# Substitutions in a nanobody against glycine cleavage system H protein

The starting design is a 122-residue nanobody (VHH) modelled against the glycine cleavage system H protein from Hyphomicrobiales. Every structure and binding effect described here is computed, and none is measured.

Target sequence: MLRFTEEHEWLKLDGEIATVGITSHAAEQLGDLVFVELPKVGAVLTKGEAAAVVESVKAASDVYAPLDGEVTEINEAVVAAPETVNADPQGAGWLYRMRLKDPSAMEALMDEAAYAAFPK

Starting nanobody: QVQLQESGGGLVQAGGSLRLSCAASGTISKIYVMGWYRQAPGKERELVASITRLGRTNYADSVKGRFTISRDNAKNTVYLQMNSLKPEDTAVYYCAVGLSYLEFRRGEPDYWGQGTQVTVSS

Folding the sequences together gives this model.
């Protein structure tokens, strides 16, 4: 199940584990990334708090926790090579995975058609 | 504009401890990195320690295991606990704040404090 937020994050749910990243729209707006900071494995995230930080040559920006949960895995490859996020934001450019507190909260997020229609 | 207010410097005997603090105030964009530089007489200013918005730390090799950096994001305040001080740690310590991690690490933070003297006697 793939869902999107108004903050330009994507979530892909498999069981109770969601993979989280930024959309191609967000990656294009930021420009080429030169720095990525990810949450610690085991971190308990509340929706809306800063979960990751990305920096391009233009600016640093927060990536917000899209839902409540606990971080189970981080993508070390994007820390080593931040440009991977720009090259493949919904694939190799994933940021972290988390166990959702309430997986049904995914149902309230935008699907792909709703996100495409969302004013940007 | 951001103002940095440092405190905690002074004179201490070798082996002693000091705790520096620095509060950022004013019109603040998000602060992505905070840290401390130092400059001894006749030497270049050097990075001592930094801490990112999410709490990741970096230390100069000369202070690892002796100094601990921490930050309080709600107060925009950074702290440096300095233990097992040596005469070689004598310097003016400058609080520094950055809106860019990479420029901060290159010695180009966006804002500098006025500096606080730390003097370690033998």
């Amino acid at each position: 199940m793939l869902r999107f937020t108004e903050e330009h994050e994507w979530l892909k749910l498999d069981g109770e584990i969601a993979t989280v990243g930024i959309t191609s729209h967000a990656a294009e707006q930021l420009g080429d990334l030169v720095f990525v900071e990810l949450p610690k494995v085991g971190a308990v995230l509340t929706k809306g708090e800063a979960a990751a930080v990305v920096e391009s040559v233009k600016a640093a920006s927060d990536v917000y926790a899209p839902l409540d949960g606990e971080v189970t895995e981080i993508n070390e490859a994007v820390v080593a090579a931040p440009e991977t996020v720009n090259a493949d934001p919904q694939g190799a450019g994933w940021l972290y995975r988390m166990r959702l507190k309430d997986p049904s909260a995914m149902e309230a997020l935008m699907d792909e058609a709703a996100y495409a229609a969302f004013p940007k | 504009q951001v103002q940095l207010q440092e405190s905690g410097g002074g004179l201490v005997q070798a082996g002693g401890s000091l705790r520096l603090s620095c509060a950022a105030s004013g019109t603040i964009s998000k602060i992505y990195v905070m840290g401390w530089y130092r400059q001894a007489p006749g030497k270049e200013r050097e990075l001592v320690a930094s801490i990112t918005r999410l709490g990741r730390t970096n230390y100069a090799d000369s202070v690892k295991g002796r100094f601990t950096i921490s930050r309080d994001n709600a107060k925009n305040t950074v702290y440096l606990q300095m233990n097992s001080l040596k005469p070689e740690d004598t310097a003016v310590y400058y609080c520094a704040v950055g809106l860019s991690y990479l420029e901060f690490r290159r010695g180009e933070p966006d804002y500098w404090g006025q500096g606080t003297q730390v003097t370690v006697s033998s």

Numbering is sequential along each chain and follows no antibody scheme. All three binding loops meet a surface that mixes acidic and hydrophobic side chains. In CDR1, Lys30 forms a salt bridge with target Asp62, while Tyr32 lies against target Val53, Ala60 and Ser61. In CDR2, Thr52 hydrogen-bonds to target Glu37, Arg53 pairs with target Asp62, and Leu54 rests on target Glu37, Ala52 and Val53. In CDR3, Ser100 and the Tyr101 backbone hydrogen-bond to target Glu55, and Tyr101 and Leu102 cover target Phe35 and Val34, respectively.

Each mutant is made from, and compared with, the best design so far, called the incumbent. Substitutions always refer to the binder.

## CDR2 and CDR3 around target Glu37 and Glu55

T52Y is likely, relative to the starting design, beneficial for binding. The CDR2 threonine's hydrogen bond to target Glu37 is lost, but the tyrosine lies against both Glu37 and Phe35. The backbones of binder Arg53, Leu54 and Gly55 also gain hydrogen bonds to Glu37. The ring plausibly buries exposed aromatic surface while the loop takes over the polar bonding. This mutant becomes the incumbent.

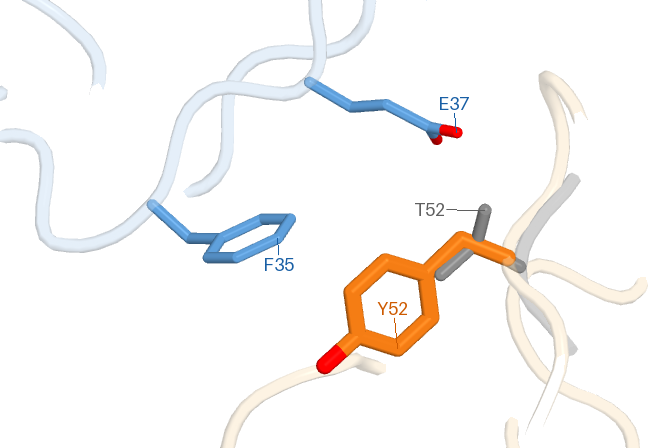
T52Y beside target Phe35 and Glu37, with the old side chain gray, the new one orange and target residues blue. Only one of the repeated predictions is pictured each time, with dashes for its possible hydrogen bonds; the discussion ignores those that don't recur across predictions.

Through S100R the binder is modified in CDR3, and its predicted affinity holds steady. The serine's hydrogen bond to target Glu55 gives way to one from arginine to the backbone of target Val57, and binder Glu103 comes close to the like-charged Glu55. The exchange appears roughly even, and Ser100 stays.

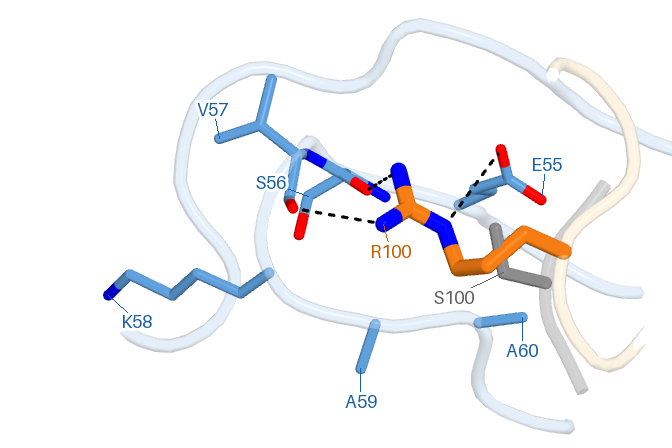
S100R with target residues Glu55 through Ala60.

The bottom line on R56N is improved predicted binding. Arg56 in CDR2 touches target Glu37 but hydrogen-bonds to it only through the backbone. Asparagine bonds to both Glu37 and the backbone of target Leu38, and binder Leu54 gains contact with target Leu38 and Ala51, although Gly55 loses its bond. A short amide seems to fit this strand end better than a long cation, despite the nearby acid. Asn56 is carried forward.

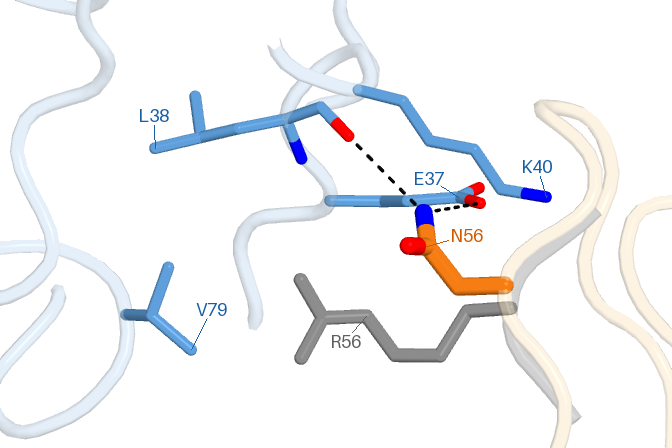
R56N with target Glu37, Leu38, Lys40 and Val79.

R53W is likely to be strongly detrimental to binding. Arg53 lies across target Val53, forms a salt bridge with Asp62 and bonds to Glu37 through its backbone. Tryptophan makes no stable contact, and the nanobody adopts another pose. A bulky, neutral ring presumably cannot replace a flexible chain with a charged tip. The incumbent stands.

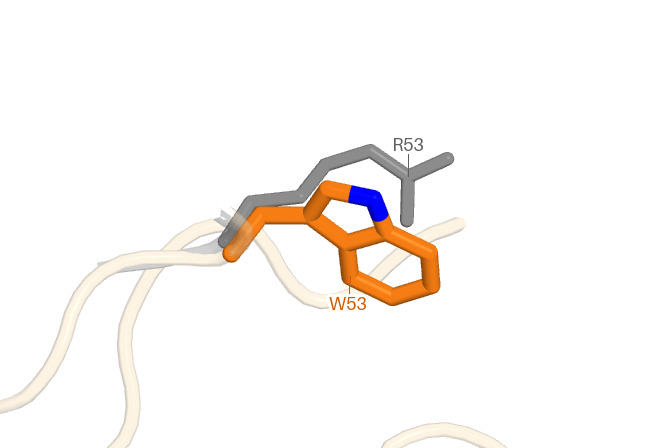
R53W, with the old binder laid onto the new pose and no target residue near enough to draw.

## CDR3 and CDR1 side chains

With E103A, the binder's expected affinity holds steady. Neither glutamate nor alanine at this CDR3 position engages the target consistently, so removing the charge appears to matter little. The substitution is not kept.

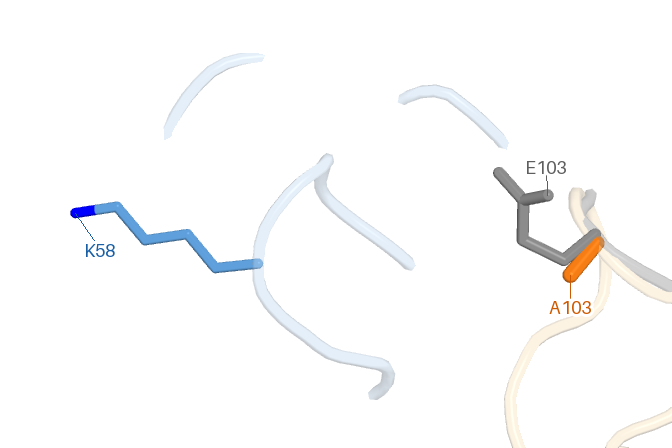
E103A near target Lys58.

For Y32F, the conclusion is that modelled binding is unaffected. Phenylalanine preserves the CDR1 contacts with target Val53 and Ala60 but loses the hydrogen bond to the Ala60 backbone, suggesting that the hydroxyl is dispensable. The incumbent keeps Tyr32.

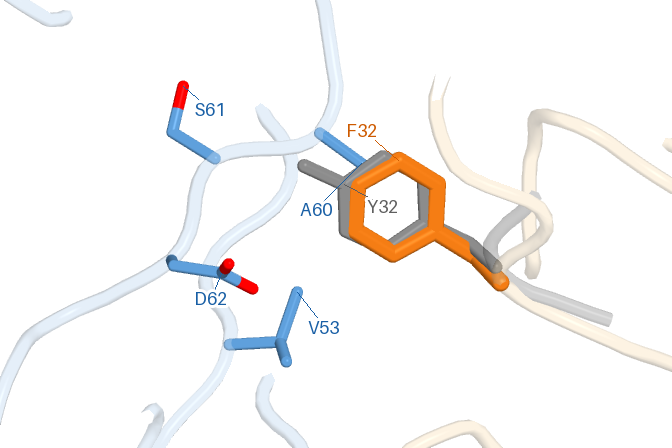
Y32F with target Val53, Ala60, Ser61 and Asp62.

Y101T is likely neutral for binding. The CDR3 tyrosine spans target Phe35, Glu37, Val53 and Glu55 and hydrogen-bonds to Glu37. Threonine gives up Glu37 and Val53, but keeps Phe35 and the backbone bond to Glu55, and adds a side-chain bond to Glu55. Elsewhere, binder Tyr32 gains bonds to target Asp62 while a few other contacts loosen. A large ring seems unnecessary here, but the mutant is not adopted.

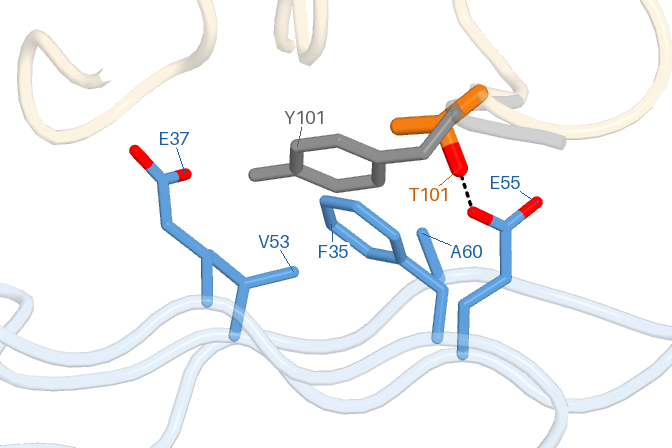
Y101T with target Phe35, Glu37, Val53, Glu55 and Ala60.

## The surface from target Phe35 to Asp62

Y32I, Y52S and R53L together modify the binder, and its predicted affinity falls sharply. The pose changes: Ile32 meets target Phe35 instead of Val53 and Ala60, Ser52 bonds to Glu55 instead of covering Phe35 and Glu37, and Leu53 has no lasting contact. Losing the Arg53 salt bridge and the Tyr52 ring could each contribute, but their effects cannot be separated. None is retained.

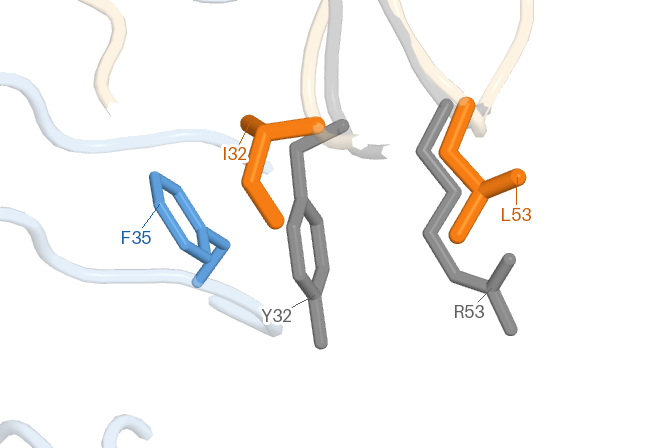
Y32I and R53L with target Phe35, the old binder laid onto the new pose.

The verdict on Y52G is poorer predicted binding. Glycine only grazes target Glu37 and leaves Phe35 altogether. Binder Gly55 regains its backbone bond to Glu37, which apparently does not make up for the missing ring. Tyr52 remains.

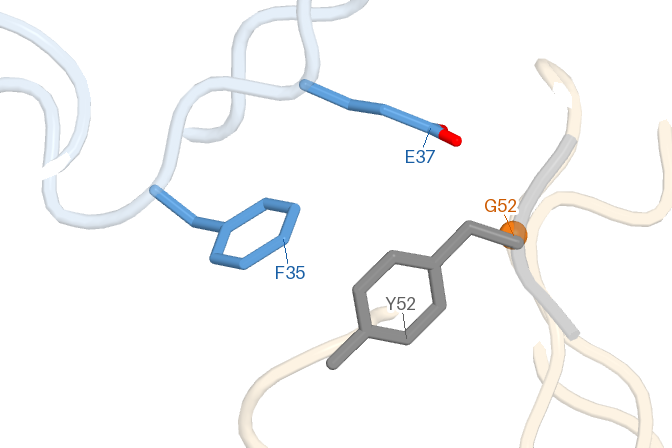
Y52G with target Phe35 and Glu37.

The combination of K30R, Y52T and Y101K is likely to be severely detrimental. It alters the lysine paired with target Asp62 and removes both tyrosines from target Phe35. No reliable pose emerges, so the new contacts are unknown. Uncovering Phe35 is one possible cause, though no single substitution can be blamed, and the incumbent is unchanged.

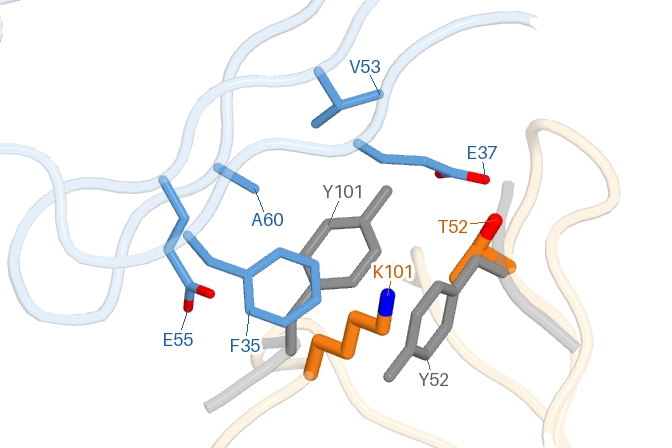
Y101K and Y52T, laid onto the earlier design's pose, with target Phe35, Glu37, Val53, Glu55 and Ala60.

When Y32F, R53H and L54K are introduced together, expected affinity falls. The nanobody shifts, taking Phe32 to target Phe35 and His53 from Asp62 to Glu55. Leu54 sits among target Glu37, Leu38 and Ala50 through Val53, whereas Lys54 lies by Glu55, Ala59 and Ala60 and bonds to the Val57 backbone. Since Y32F alone is neutral, the CDR2 substitutions are the likelier cause, removing a salt bridge and offering a charge to a largely nonpolar patch. The mutant is set aside.

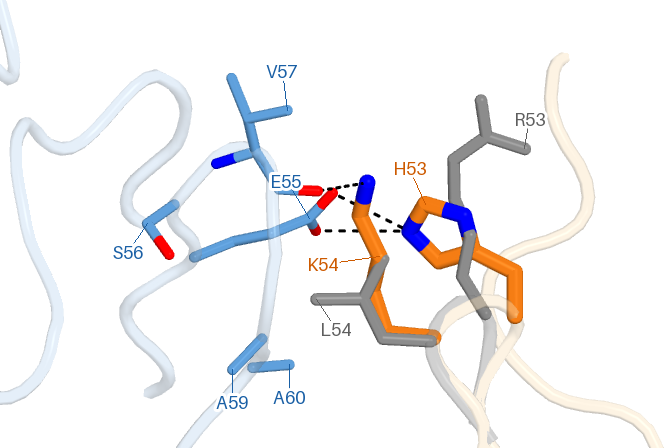
L54K and R53H with target Glu55, Ser56, Val57, Ala59 and Ala60, the old binder laid onto the new pose.

The net result of Y32M is unchanged predicted binding. Methionine keeps contact with target Ala60 but loses Val53 and the hydrogen bond, and binder Lys30 lets go of target Asp62 and Tyr64. The contacts do not explain why this costs so little, unless these CDR1 interactions are secondary. Tyr32 stays.

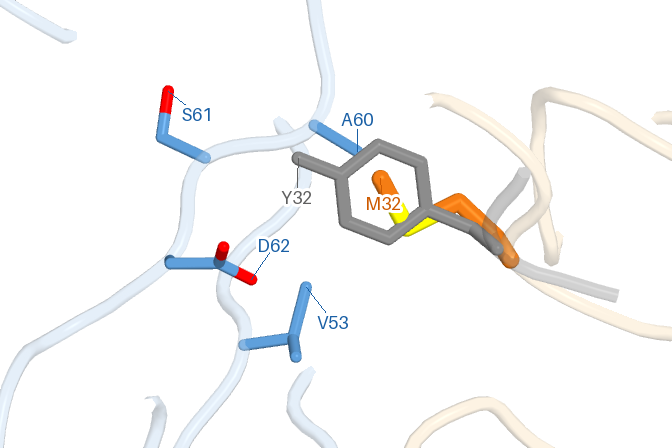
Y32M with target Val53, Ala60, Ser61 and Asp62.

## The target Glu55 loop and the Phe35 strand

S100R, Y101V and E108R, all in CDR3, are together likely beneficial for binding. Where Ser100 bonds to target Glu55, Arg100 lies along Glu55 and Ala59 and bonds to the backbones of Val57 and Lys58. Val101 covers less than tyrosine but retains Phe35 and the backbone bond to Glu55. Position 108 makes no stable contact before or after, although its charge reversal may suit an acidic target. S100R alone is neutral in an earlier background, so the smaller neighbour may help the arginine settle, but no substitution can be credited individually. All three enter the incumbent.

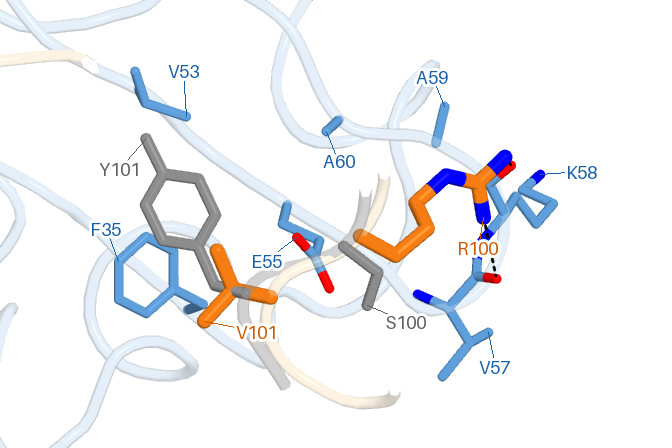
Y101V and S100R with target Phe35, Val53, Glu55 and Val57 through Ala60.

Through Y32Q, Y52S and L54M the binder is modified again, and its computed affinity falls steeply. The replaced side chains cover target Val53 and Ala60, Phe35 and Glu37, and the patch around Ala51, respectively. The mutant has no dependable pose, perhaps because so much nonpolar contact is disturbed at once. It is not kept.

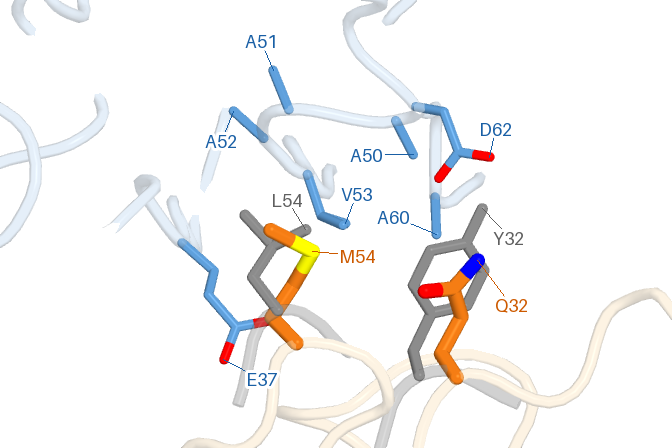
L54M and Y32Q with target Glu37, Ala50 through Val53, Ala60 and Asp62.

The bottom line on Y52D is much poorer predicted binding. The ring over target Phe35 and Glu37 is gone, and no trustworthy pose is found. Aspartate would bring a negative charge next to Glu37, so repulsion probably compounds the lost contact. The incumbent stands.

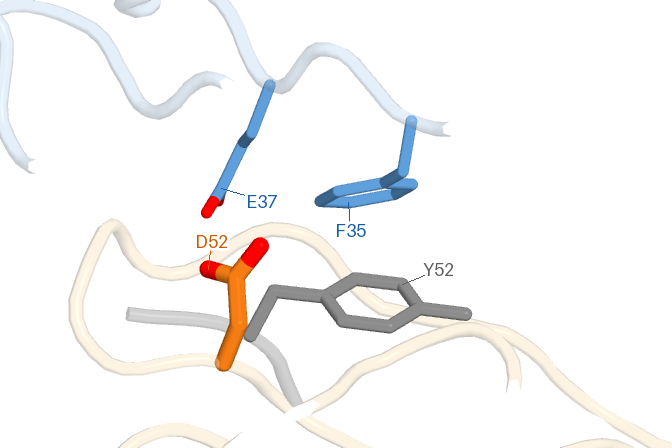
Y52D, laid onto the earlier design's pose, with target Phe35 and Glu37.

## The final interface

The best design overall carries T52Y, R56N, S100R, Y101V and E108R. It is predicted to bind far better than the starting design, and its interface is modelled with confidence.

Final nanobody: QVQLQESGGGLVQAGGSLRLSCAASGTISKIYVMGWYRQAPGKERELVASIYRLGNTNYADSVKGRFTISRDNAKNTVYLQMNSLKPEDTAVYYCAVGLRVLEFRRGRPDYWGQGTQVTVSS

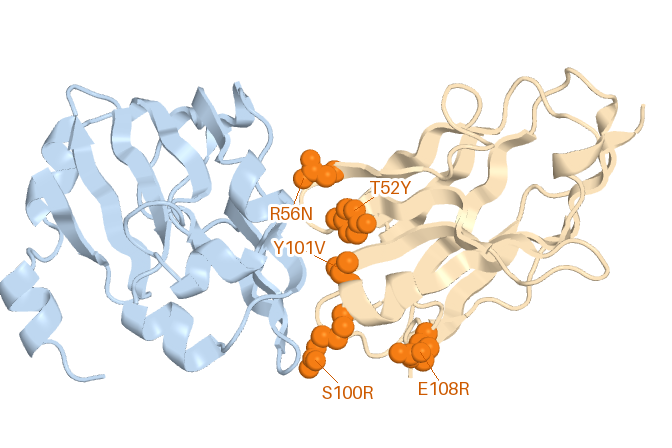
The final complex, with the target pale blue, the binder pale orange and side chains that differ from the start as orange spheres.

The predictions favor a binder anchored by CDR2, whose backbone hydrogen-bonds to target Glu37. They favor tyrosine at position 52 over target Phe35, arginine at 53 reaching Asp62, and a short amide at 56 bonding to Glu37 and the Leu38 backbone. Leucine suits the nonpolar patch at 54, although it is never varied alone.

In CDR3, the favored combination is Arg100 along the target loop after Glu55, a compact Val101 on Phe35, and Arg108 away from direct contact. Binder position 32 tolerates phenylalanine or methionine, position 103 tolerates alanine, and the Lys30 salt bridge appears expendable. The predictions argue against glycine or an acid at 52, tryptophan in place of Arg53, and combinations that strip several nonpolar contacts at once.